The target is the BRCT domain of Helicobacter pylori DNA ligase: KSSSVFNNKTIVLTGTLSKPRQEYAQMLENLGAKISSSVSAKTDFLIAGENPGSKLALAQKHGVSVLNEEELLKRLKELD

The starting nanobody, numbered sequentially along its chain: EVQLVESGGRLVRTGGSLRLSCAASGFTSSPYVIGWFRQAPGKEREVVAAILIFFDLSWHADFVKGRFTISRDNAKNTVYLQMNSLKPEDTAVYYCAAQPLPLLRSGRFYRYWGQGTQVTVSS

All structures and effects here come from comparing computed models of the complex, and none is measured.

## Round 1

What happens when the binder takes Phe55 to Ile and Ser58 to Thr in CDR2, plus Pro100 to Tyr in CDR3?

Prediction: Predicted affinity increases, and this design becomes the reference for further mutations. Phe55 lies against target Lys19, Glu23, Tyr24 and Met27, whereas the smaller Ile keeps Lys19 and reaches Leu73, a suitably nonpolar partner. Thr58, like Ser, only grazes target Lys77, and Tyr100 has no stable partner. Binder Arg105 gains a hydrogen bond to the target's Glu78 backbone. No single mutation can take the credit.

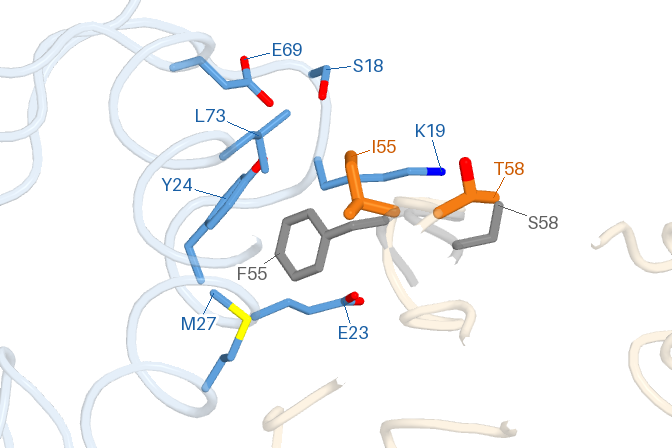
Phe55 to Ile and Ser58 to Thr, with old side chains gray, new ones orange, and target residues including Lys19, Tyr24 and Leu73 blue. These views use one predicted model apiece and draw its polar contacts as dashes; the description keeps to bonds found in a majority of the models.

## Round 2

How does the binder fare with Thr58 to Tyr in CDR2, and Pro102 to Met and Arg105 to Trp in CDR3?

Prediction: It is a far poorer predicted binder and cannot be placed reliably on the target. In the reference, Pro102 rests on target Met27 and Leu31, and Arg105 bonds to the Glu78 backbone. Losing proline's rigidity or arginine's polar reach could explain the drop.

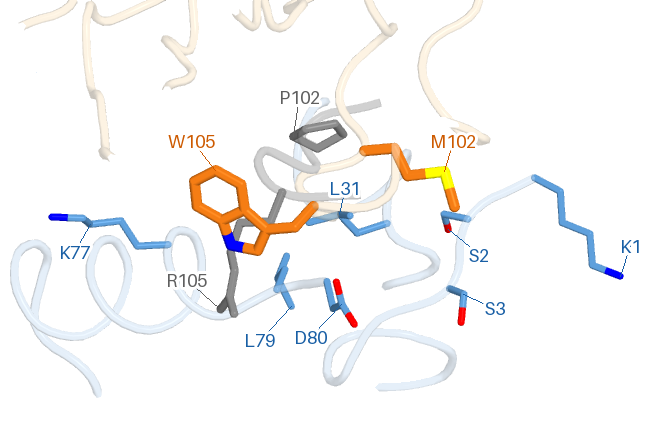
Pro102 to Met and Arg105 to Trp, overlaid on the reference pose near target Leu31, Lys77 and Leu79.

## Round 3

What follows from Pro31 to Asn in CDR1 and Ile53 to Val in CDR2?

Prediction: The pair is predicted to weaken binding. Unlike proline, Asn31 hydrogen-bonds to the side chain and backbone of target Glu23, while neither residue at binder position 53 holds a contact. The contacts do not explain the loss.

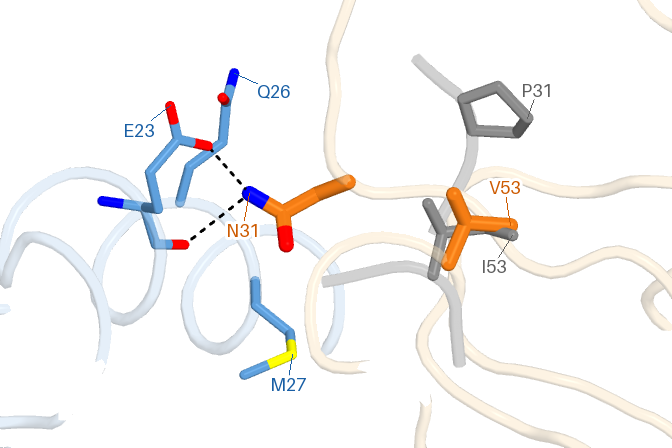
Pro31 to Asn and Ile53 to Val, with the reference overlaid on the new pose, near target Glu23, Gln26 and Met27.

## Round 4

What is the effect of Tyr32 to Leu in CDR1, with Leu101 to Glu and Ser106 to His in CDR3?

Prediction: Predicted affinity decreases sharply, leaving the binder's position uncertain. Tyr32 sits against target Met27 and hydrogen-bonds to Asn30, a bond that leucine's side chain cannot make. Binder Leu101 and Ser106 make only faint contacts, so the tyrosine is a plausible but unproven cause.

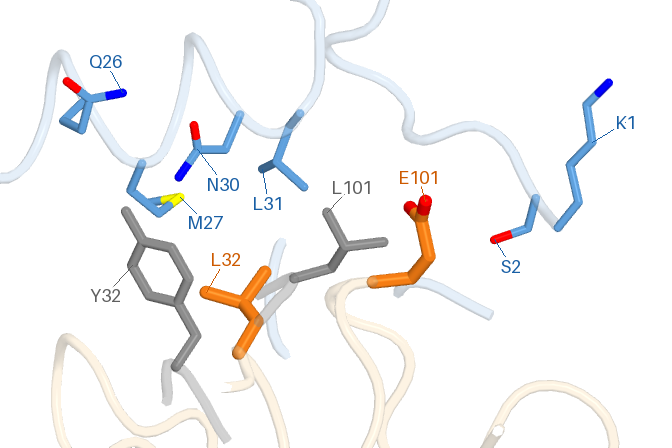
Tyr32 to Leu and Leu101 to Glu beside target Met27, Asn30 and Leu31.

## Round 5

What do Ile55 to Leu in CDR2 and Leu103 to Gly in CDR3 do together?

Prediction: They are predicted to weaken binding greatly, and no dependable complex emerges. Leu103 meets target Leu31 and Leu79, and glycine removes that nonpolar side chain while loosening the loop. The swap at 55, beside target Lys19 and Leu73, looks milder but may contribute.

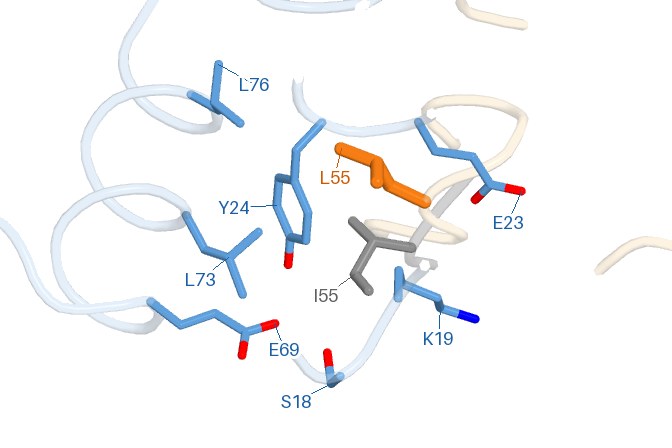
Ile55 to Leu among target Lys19, Tyr24 and Leu73.

## Round 6

How about Phe54 to His in CDR2, with Leu101 to Phe and Arg105 to Pro in CDR3?

Prediction: The result is a much poorer predicted binder with no settled orientation. Phe54 covers target Lys19, Glu23 and Tyr24, which the smaller, more polar histidine may do less well. Proline at 105 also cannot donate arginine's hydrogen bond to the target's Glu78 backbone.

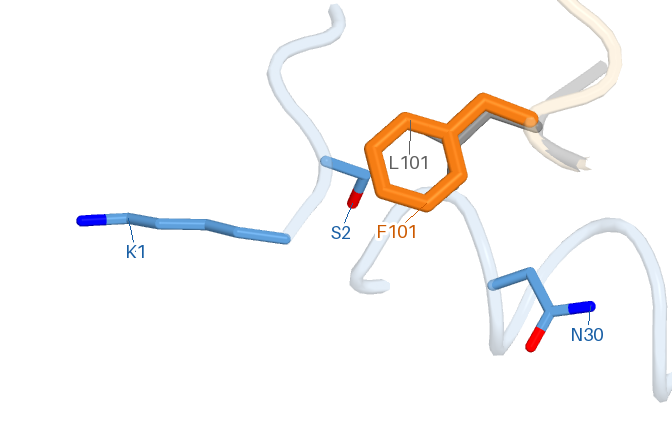
Leu101 to Phe, overlaid on the reference pose near target Lys1, Ser2 and Asn30.

## Round 7

What comes of Leu57 to Ile in CDR2 and Leu103 to Asp in CDR3?

Prediction: Predicted affinity decreases steeply, and the docking becomes unreliable. Aspartate puts a charge where Leu103 meets target Leu31 and Leu79, probably a costly mismatch. Isoleucine branches closer to the backbone than Leu57 and may fit differently against target Leu73 and Lys77.

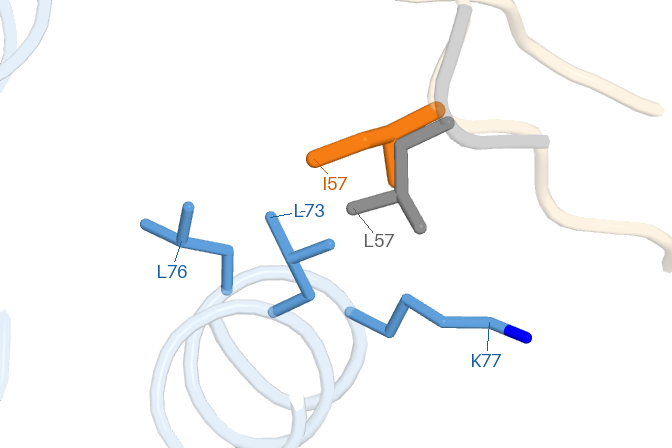
Leu57 to Ile, overlaid on the reference pose by target Leu73, Leu76 and Lys77.

## Round 8

What if Leu57 to Tyr in CDR2 joins Pro102 to Val and Ser106 to Lys in CDR3?

Prediction: This set is predicted to weaken binding severely, with no trustworthy placement. Tyrosine may be too bulky for Leu57's place against target Leu73 and Lys77. Valine is nonpolar but lacks the ring that may hold Pro102 against target Met27 and Leu31.

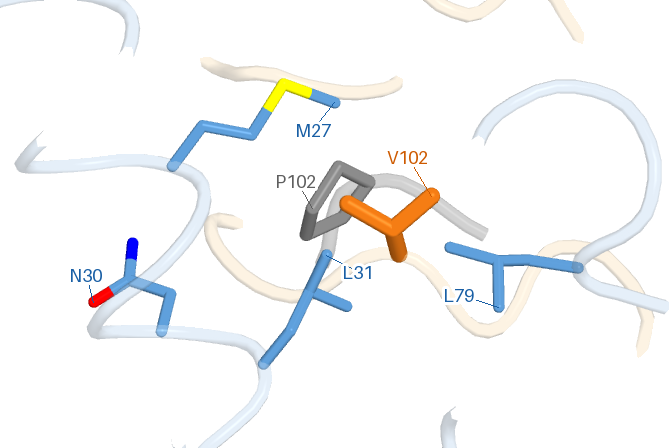
Pro102 to Val near target Met27, Asn30, Leu31 and Leu79.

## Round 9

How does the design respond to Val33 to Asp in CDR1, plus Tyr100 to Thr and Phe109 to Gly in CDR3?

Prediction: It becomes a far poorer predicted binder, and its arrangement on the target is unresolved. Contacts explain little, since only Phe109 even brushes the target, at Asp80. These residues may instead support the binder's own loops.

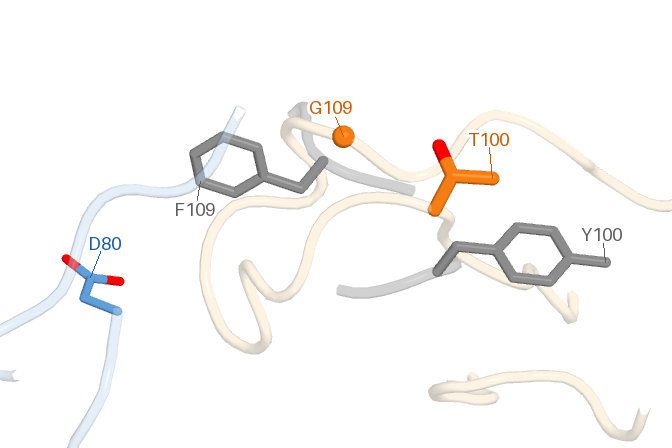
Phe109 to Gly and Tyr100 to Thr, overlaid on the reference pose with target Asp80.

## Round 10

What results from Leu52 to Ile and Ile55 to Asn in CDR2, with Leu103 to Glu in CDR3?

Prediction: There is a large decrease in predicted affinity, and no clear binding mode. Ile55 contacts target Lys19 and Leu73, and binder Leu103 contacts target Leu31 and Leu79. Polar replacements probably suit these largely greasy surfaces poorly.

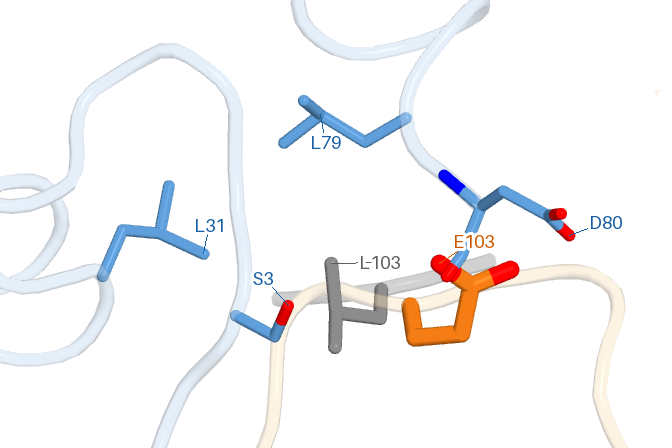
Leu103 to Glu, overlaid on the reference pose near target Leu31, Leu79 and Asp80.

## Round 11

What do the neighboring CDR2 mutations Leu57 to Lys and Thr58 to Asp bring?

Prediction: Binding is predicted to weaken greatly, and the complex is poorly defined. Lysine would put a positive charge where Leu57 leans on target Leu73 and Lys77, possibly repelling the latter. Asp58 could in principle attract that target lysine, but no such pairing is established.

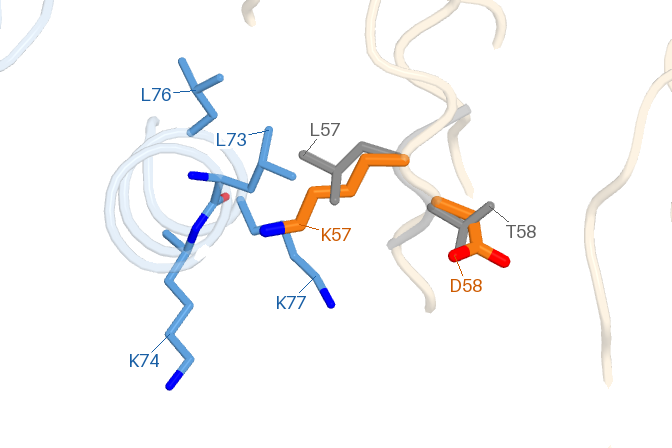
Leu57 to Lys and Thr58 to Asp, overlaid on the reference pose beside target Leu73 and Lys77.

## Round 12

Where do Val33 to Gln in CDR1, Leu57 to Val in CDR2 and Leu103 to Gly in CDR3 lead?

Prediction: They give a much poorer predicted binder that finds no reliable seat. Shortening both leucines probably strips nonpolar contact from target Leu73 and Lys77 at one site, and Leu31 and Leu79 at the other.

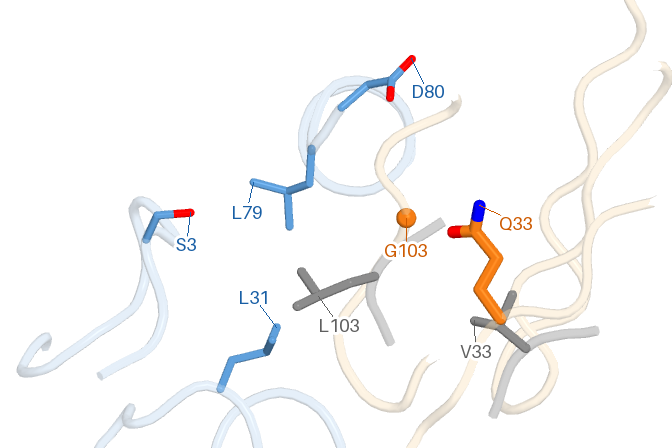
Leu103 to Gly and Val33 to Gln, with target Ser3, Leu31 and Leu79.

## Round 13

What happens with Pro31 to Asn in CDR1 and Leu101 to Asn in CDR3?

Prediction: The pair is predicted to strengthen binding, and this design becomes the reference. Asn31 hydrogen-bonds to the side chain and backbone of target Glu23 and lies against Gln26 and Met27, while Asn101 only skims target Asn30 and Leu31. Binder Pro102 gains target Asn30 and Leu76, Leu103 trades target Leu79 for Leu76, and Arg105 loses its bond to Glu78.

Asn31 also bonds to Glu23 in round 3, with the opposite outcome. The accompanying mutation therefore seems to matter: Asn101 may help CDR3 settle, Val53 may be harmful, or both.

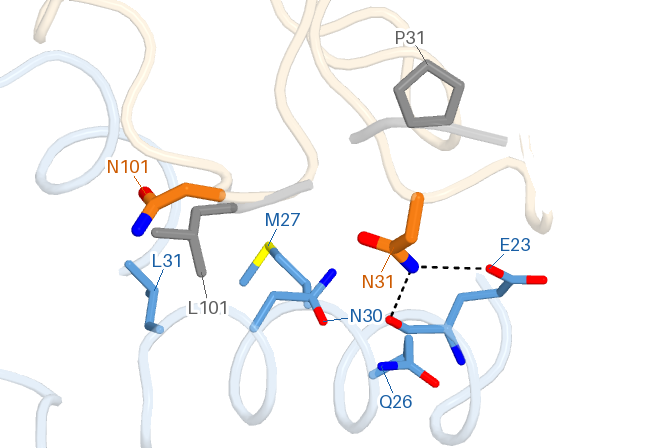
Pro31 to Asn and Leu101 to Asn, with the earlier binder overlaid on the new pose, near target Glu23, Met27 and Asn30.

## Round 14

How do Thr58 to Ser in CDR2 and Pro102 to Glu in CDR3 compare with the new reference?

Prediction: Predicted affinity decreases sharply, with no credible fit. Pro102 nestles among target Met27, Asn30, Leu31 and Leu76, a mostly nonpolar site ill suited to a carboxylate. Ser58 merely restores the starting residue, so glutamate is the likelier cause.

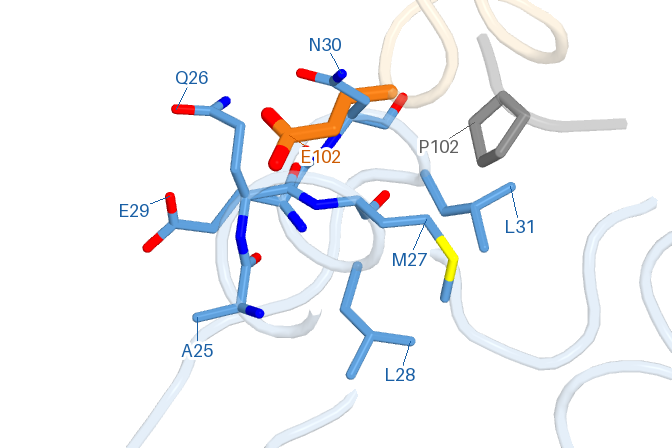
Pro102 to Glu, overlaid on the reference pose by target Met27, Asn30 and Leu31.

## Round 15

What about Asn31 to Lys in CDR1 with Pro102 to Thr in CDR3?

Prediction: This is a far poorer predicted binder whose placement is in doubt. Lysine complements target Glu23 in charge but may be too long to reproduce Asn31's hydrogen bonds. Threonine brings a hydroxyl into Pro102's largely nonpolar site, so either mutation could be responsible.

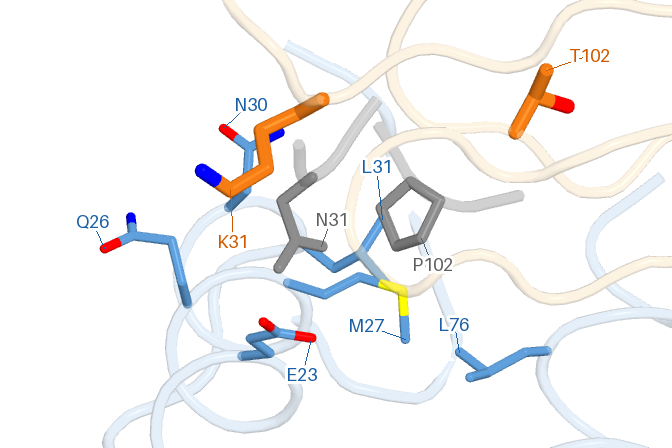
Asn31 to Lys and Pro102 to Thr among target Glu23, Met27, Leu31 and Leu76.

## Round 16

What is the effect of Ser30 to Asp in CDR1, Ile55 to Leu in CDR2 and Asn101 to Leu in CDR3?

Prediction: Together they are predicted to weaken binding greatly. Leu55 keeps target Lys19 and adds Tyr24, Met27 and Leu73, while binder Thr58 and Leu103 also gain contacts. However, binder Phe54 loses Met27, Leu57 loses Leu73 and Asn31 loses Gln26, so Leu55 may be displacing its neighbors. Asp30 gives up serine's light touch on target Glu23, perhaps through charge repulsion, and Leu101 undoes a mutation from round 13.

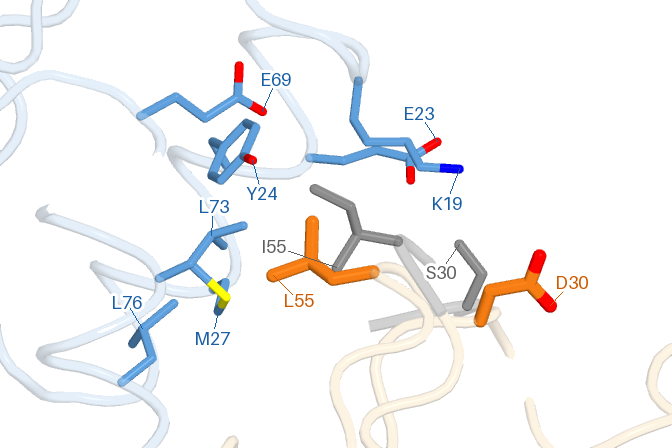
Ile55 to Leu and Ser30 to Asp near target Lys19, Glu23, Met27 and Leu73.

## What this target wants

The best design overall is the reference from round 13: EVQLVESGGRLVRTGGSLRLSCAASGFTSSNYVIGWFRQAPGKEREVVAAILIFIDLTWHADFVKGRFTISRDNAKNTVYLQMNSLKPEDTAVYYCAAQYNPLLRSGRFYRYWGQGTQVTVSS

It carries Pro31 to Asn, Phe55 to Ile, Ser58 to Thr, Pro100 to Tyr and Leu101 to Asn. It is a far better predicted binder than the start, with moderate confidence in its modelled interface.

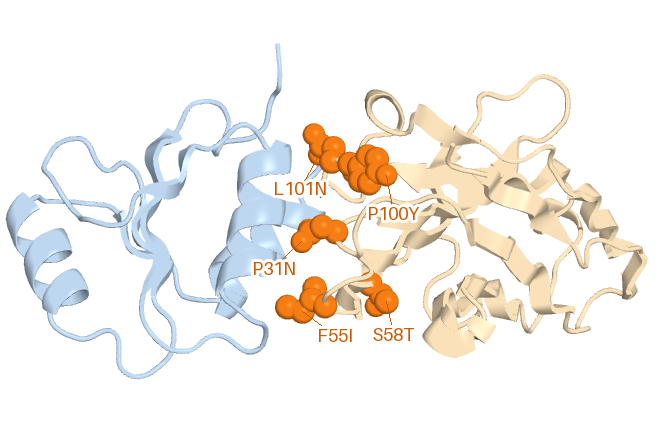
The final complex, with the target pale blue, the binder pale orange and side chains that differ from the start as orange spheres.

The predictions favor a nonpolar center against the target's helices. In CDR3, that means rigid Pro102 and aliphatic Leu103 over the patch formed by target Met27, Leu31 and Leu76. In CDR2, it means aromatic Phe54 against target Lys19, Glu23, Tyr24 and Met27, compact Ile55 beside Lys19, and Leu57 against Leu73, Leu76 and Lys77. Binder Leu52 and Trp59 extend the cover over target Met27 and Lys77, respectively.

Around that center, the favored design places polar partners. Asn31 bonds to target Glu23, the backbones of Tyr100 and Leu104 bond to target Asn30 and Leu76, and Arg105 reaches the target's Lys77 backbone. Target Asp80 takes a hydrogen bond from Ser106 and a salt bridge from Arg108.

The predictions argue against charge, glycine or even modest reshaping at binder positions 57, 102 and 103, since every variant altering them fares far worse. Those mutations always come with others, so the pattern is firmer than the verdict on any one substitution.